# Mutating a minibinder against steroid delta-isomerase

A phenylalanine sits in a loop of steroid delta-isomerase from Bacteroidota, beside strands that carry several isoleucines and a few charged side chains. A 94-residue minibinder lays two helices across this surface.

Target sequence: MRKRLLPIVLLALFGLTKVSAQTSKTPEQLAQAQLDAYNARNIDAFLEPYSDSVEIYMFPGKLMSKGKEAMRKEYGSMFQQVPNLHCTLVNRIVEGNTVIDHESVSGFGPQPLKAIAIYTIQKGKISKVYFIQ

Starting binder sequence: SAESELYKFTVMFLRFFVRVLREYGPGFNLAEKREFVRIYRRLARFVEELLAKVEEGDESEGLKELREFLESEEFQELEETAEEWEEEIEEAEQ

In silico complex, binder last:
């Protein structure tokens, strides 16, 4: 009777080890997490998916900012000063380590602002963002 | 339908790449060419995957627009330029 239980316990331990390795977020989950935090105007949650050395560009290559501290200053200020800020996701393309969001952002004036955001994920974090307007 | 709107967005984004190419492409340095091609090839792979998932008998307006764009001279220009820049990038990185 007890000999049958011992092999099952050992297999369960190996299974648990493999399951725990599946907790990392996908590129889409990282893009969604920062979008949800943006819409909650929660600066700490917003920055968490980003690499410390993240670079933000205006497409095709104009560097707009570098690093989380620059983002904290700019987005933190915007979250405090724009009470009706809301980003609606219109469409999303996911391909490998790249997420492309078609966005409609309200709160800056009578008409929403249309934008495309292109997120590149490296080492489990958002490392680059390209904006298109 | 949601799929038809995704096709239309895909065409819009491909047309944006053509516009960027025509307006700014002549002035691109190698790094700008590399990033343009990298992002374009991700979009191109998505288009291949999207078309592979098309259901039999899909007559949506968005799918028609996508197929027509992929047969256009605009798309041919985009693809030819991407291939030329890929060769240039490869030569520089030997």

Every structure here is modelled, and every binding outcome is a prediction drawn from those models rather than a measurement. Each variant adds one mutation to the running best, which is initially the starting binder.

## E35K

Binder E35, on helix 2, forms a salt bridge with target K128 and a hydrogen bond to target Y130. With E35K, the binder is predicted to bind far more weakly than the running best.

The variant cannot be placed reliably on the target, so its contacts are unknown. Lysine probably turns attraction to K128 into repulsion. E35 stays.

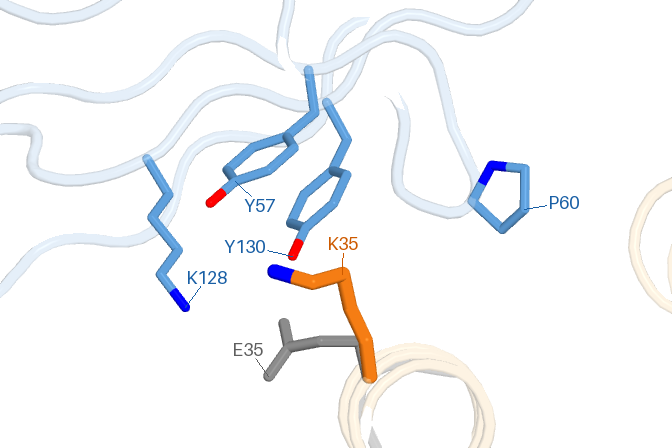
E35K overlaid on the earlier design's pose, with the old side chain gray, the new one orange and target Y57, P60, K128 and Y130 blue. These views use one predicted model apiece and draw its polar contacts as dashes; the discussion ignores those that don't recur across predictions.

## F16A

Binder F16, on helix 1, rests against target F59 and I132. The F16A variant is predicted to bind the target far better and becomes the running best.

Alanine only grazes target I116 and I132, while binder F36 gains contact with target P60. The large ring may have crowded the interface, keeping the helices from settling.

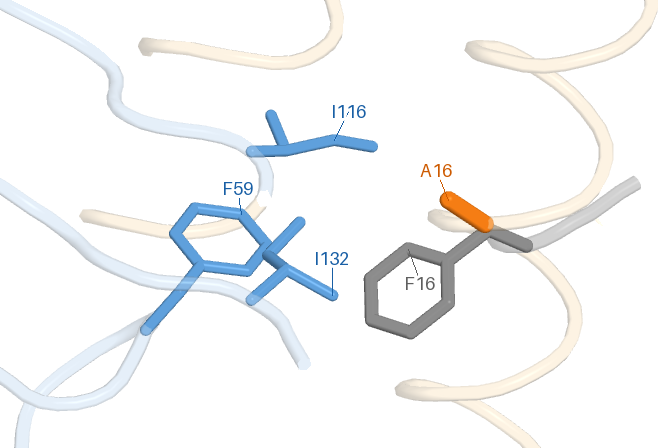
F16A beside target F59, I116 and I132.

## V20F

One turn along helix 1, binder V20 now touches target F59 and I132. In the model, V20F hurts binding badly, so valine stays.

Phenylalanine reaches the same partners, but binder F36 loses target P60 and binder F13 loses target I93. Both contacts arrived with F16A, which suggests that bulk here brings the crowding back.

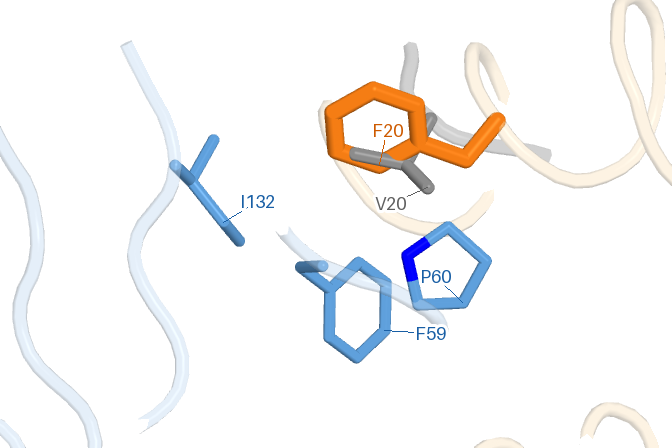
V20F beside target F59, P60 and I132.

## F46L

Binder F46, on helix 2, lies against target I93. Following F46L, predicted binding is greatly reduced, and the mutation is dropped.

Leucine still touches I93, but contacts shift elsewhere, and binder E35 loses its salt bridge to target K128. Leucine's shape may seat the helix differently in this design.

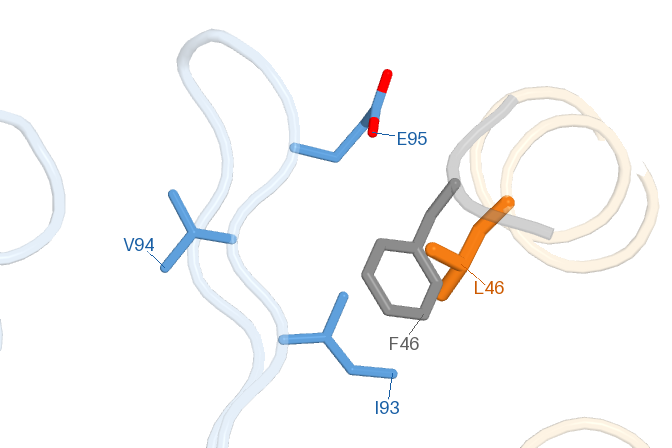
F46L beside target I93, V94 and E95.

## E49K

Binder E49, on helix 2, holds its negative charge close to that of target E95. With E49K, the binder is expected to bind far more strongly than the running best, and takes its place.

Lysine lies against E95 and forms a salt bridge with it. The gain could come from the new attraction, the end of a repulsion, or both.

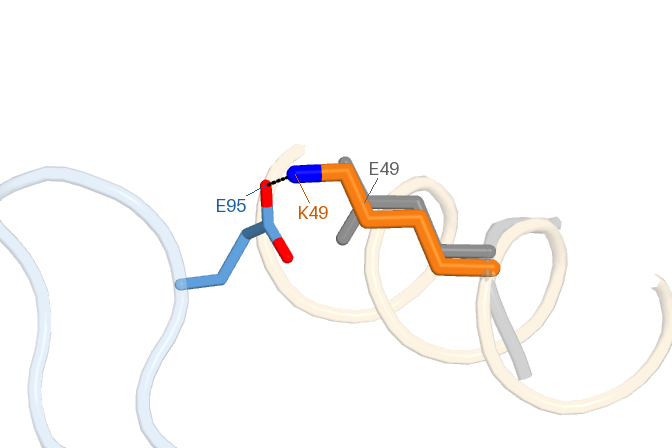
E49K beside target E95.

## F46Y

With K49 in place, binder F46 contacts target I93 and E95. The F46Y variant is predicted to bind about as well and is not kept.

Tyrosine retains I93 but loses the E95 contact. Its ring seems an adequate substitute, with no evident benefit from the hydroxyl.

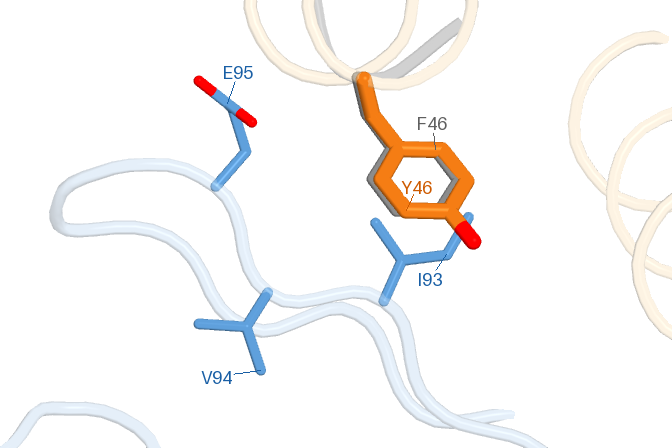
F46Y beside target I93, V94 and E95.

## F36M

Binder F36, on helix 2, meets the target loop at F59 and P60. F36M hurts computed binding, so phenylalanine stays.

Methionine touches the same residues, while helix 1 rearranges its contacts with the strands. A flat, rigid ring probably fits against the loop's phenylalanine and proline better than a flexible chain does.

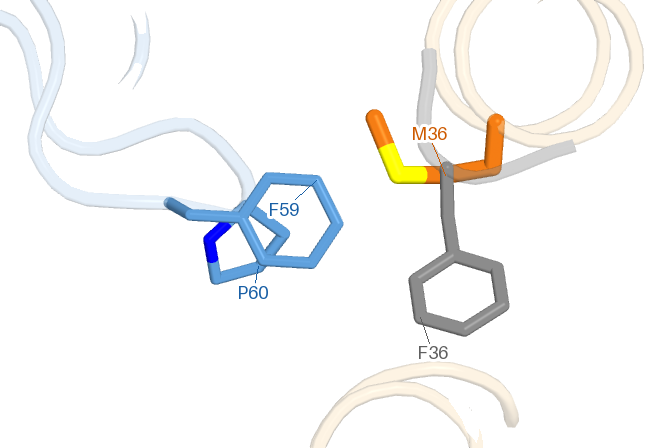
F36M beside target F59 and P60.

## R38D

Binder R38, on helix 2, hydrogen-bonds to target Y130 but sits near the like charge of target K128. Following R38D, predicted binding is essentially unaltered, and arginine remains.

Aspartate makes no lasting contact with the target. Losing a hydrogen bond and relieving a repulsion may roughly cancel.

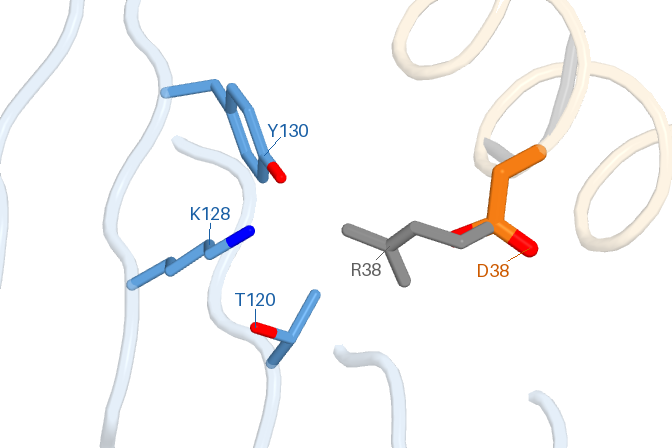
R38D near target T120, K128 and Y130.

## F13V

Binder F13, on helix 1, spreads over target I93, I100, D101, H102 and I116. With F13V, the binder is predicted to bind more strongly than the running best, and the mutation is carried forward.

Valine touches only I100, but binder F9 now reaches I100 and D101, and binder E5 gains a backbone hydrogen bond with target N91. The smaller side chain may let its neighbours fit better, outweighing its own lost contacts.

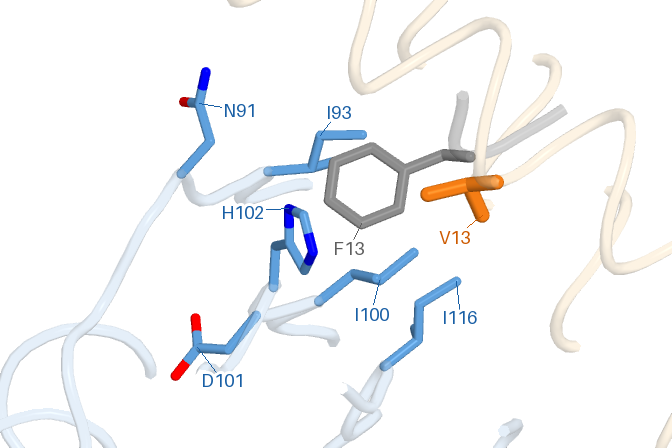
F13V among target N91, I93, I100, D101, H102 and I116.

## F46N

Binder F46 still leans on target I93 and E95. The F46N variant binds about as well in the model and is set aside.

Asparagine keeps both contacts and hydrogen-bonds to E95 and the backbone of target V94. These bonds, which leucine's side chain cannot make, may compensate for the lost ring, although leucine was tried in an earlier background.

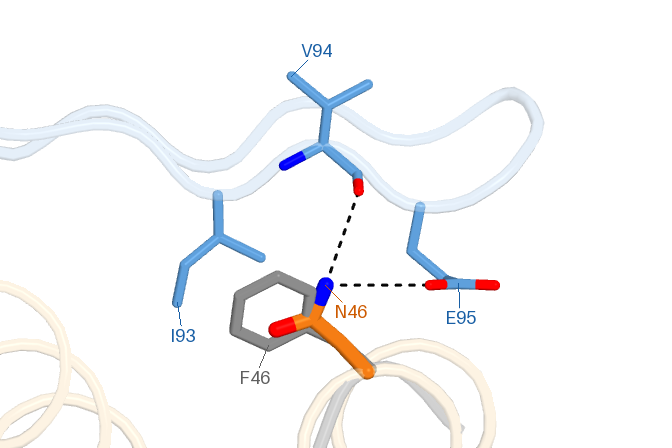
F46N beside target I93, V94 and E95.

## I39P

Binder I39, on helix 2, nestles among target F59, I118 and Y130. I39P neither helps nor hurts predicted binding, and isoleucine stays.

Proline keeps these partners, while binder R38 loses its hydrogen bonds to target T120 and Y130. Proline usually strains a helix, and the contacts do not explain why it is tolerated here.

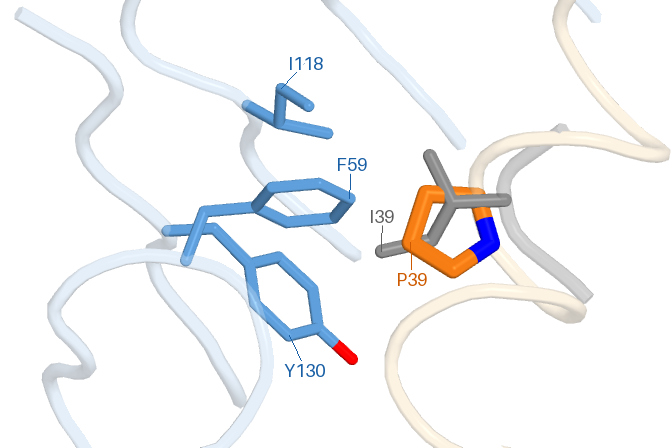
I39P among target F59, I118 and Y130.

## K49L

Binder K49 forms a salt bridge with target E95. Following K49L, modelled binding is about the same, and lysine is retained.

Leucine only brushes E95 and cannot pair with its charge. The earlier gain from E49K therefore probably came mostly from removing the repelling glutamate.

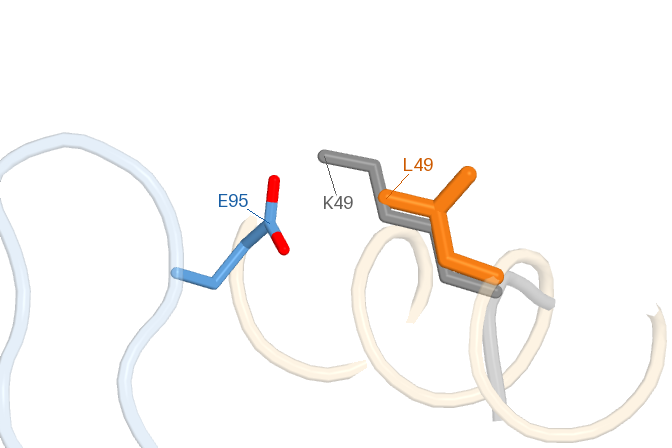
K49L beside target E95.

## F46Y in the V13 background

Binder F46 contacts target I93 and E95, and the running best has acquired V13 since tyrosine was last tried. With F46Y, this binder is predicted to bind about as strongly as the running best, which stands.

Tyrosine keeps both contacts, and binder R45 gains a salt bridge to E95. The two rings again appear interchangeable.

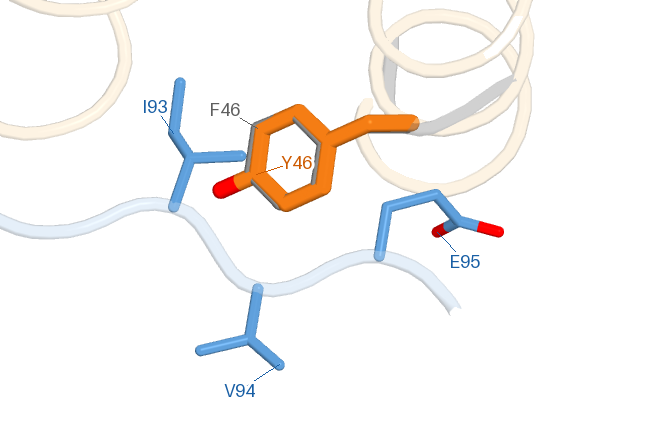
F46Y near target I93, V94 and E95.

## R45N

Binder R45, on helix 2, lies alongside target E95. The R45N variant is expected to bind about as well and is not adopted.

Asparagine maintains the contact and adds a hydrogen bond to E95, suggesting that a positive charge is dispensable here.

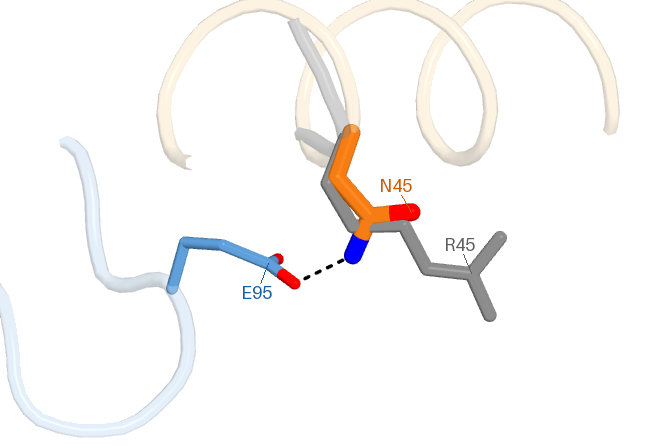
R45N beside target E95.

## R42T

Binder R42, on helix 2, hydrogen-bonds to target N97 and touches target T98. R42T makes no clear difference to computed binding, so arginine stays.

Threonine gives up the hydrogen bond but contacts target E95 as well as T98, perhaps an even trade.

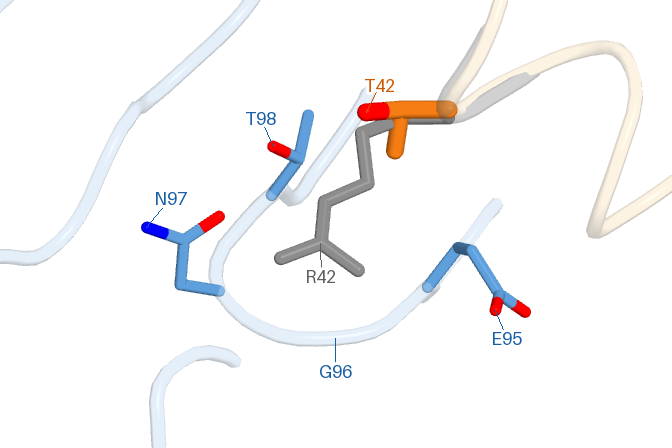
R42T near target E95, G96, N97 and T98.

## R45L

Binder R45 touches target E95 without forming a salt bridge in the running best. Following R45L, predicted binding is little changed, and the mutation is left out.

Leucine also rests on E95. Since charged, polar and nonpolar side chains fare alike, this position probably contributes little that is specific.

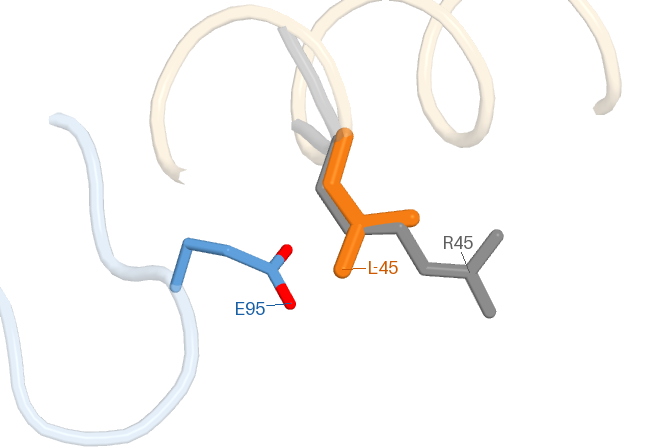
R45L beside target E95.

## F17M

Binder F17, on helix 1, contacts target F59, I118 and I132. With F17M, the binder is predicted to match the running best, and phenylalanine remains.

Methionine holds only F59, while binder V13 picks up target I116. That adjustment may offset some of the lost packing.

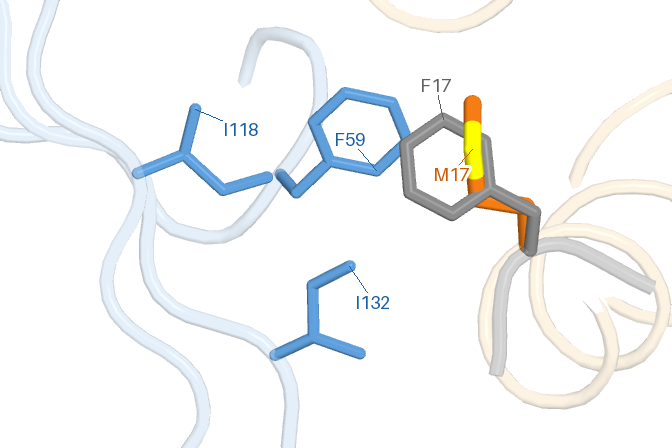
F17M among target F59, I118 and I132.

## R38E

Binder R38 now hydrogen-bonds to target T120 and Y130, still close to target K128. The R38E variant is modelled to bind about as well and is not kept.

Although longer than aspartate, glutamate also finds no stable partner, even in K128. Lost bonds may again balance lost repulsion.

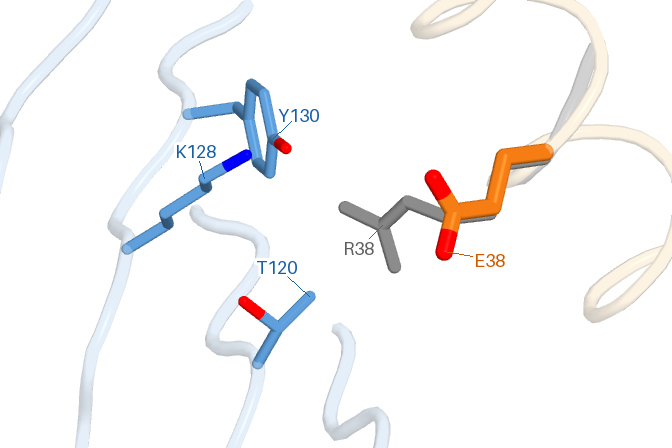
R38E near target T120, K128 and Y130.

## V20N

Binder V20 touches target F59 in the running best. V20N neither helps nor hurts predicted binding, so valine stays.

Asparagine contacts F59 and target I132, and hydrogen-bonds to the F59 backbone. Set beside V20F, this suggests that size matters more than polarity here.

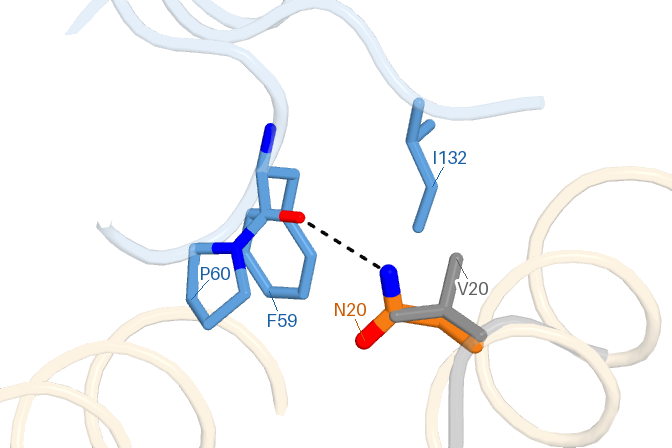
V20N beside target F59, P60 and I132.

## F13V/F16A/E49K

The best design overall carries F13V/F16A/E49K. It is predicted to bind far better than the starting binder, and its interface is modelled with confidence.

Final binder sequence: SAESELYKFTVMVLRAFVRVLREYGPGFNLAEKREFVRIYRRLARFVEKLLAKVEEGDESEGLKELREFLESEEFQELEETAEEWEEEIEEAEQ

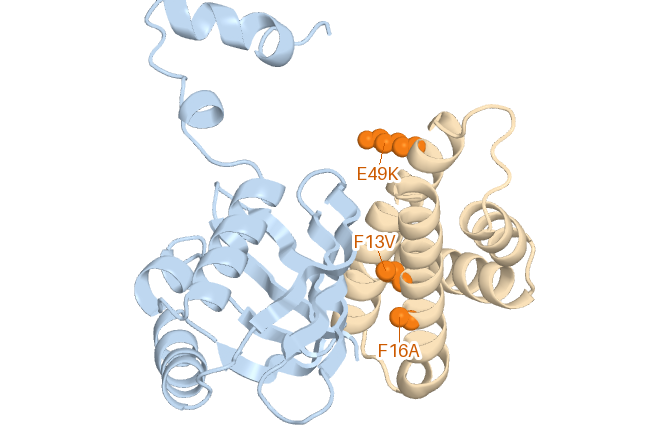
The final complex, with the target pale blue, the binder pale orange and the side chains changed by F13V/F16A/E49K as orange spheres.

## What this target wants from a binder

The predictions favor a hydrophobic face without excess bulk. Binder F9, V13 and F46 cover the strands around target I93 and I100, while binder F17, F36 and I39 gather around target F59. On helix 1, valine at 13, alanine at 16 and a compact residue at 20 all fare better than phenylalanine. Binder position 36 prefers its ring to methionine, whereas 17 accepts either. Position 46 takes phenylalanine, tyrosine or a hydrogen-bonding asparagine, but leucine fares poorly in the one background tried.

Among the charges, the predictions favor glutamate at binder position 35, facing target K128 and Y130, and lysine or leucine at binder position 49, facing target E95. Binder positions 38, 42 and 45 tolerate every replacement tried, and an added hydrogen bond or salt bridge does not by itself assure a predicted gain. The main things to avoid are a positive charge at 35, a negative charge at 49 and large rings at 13, 16 and 20.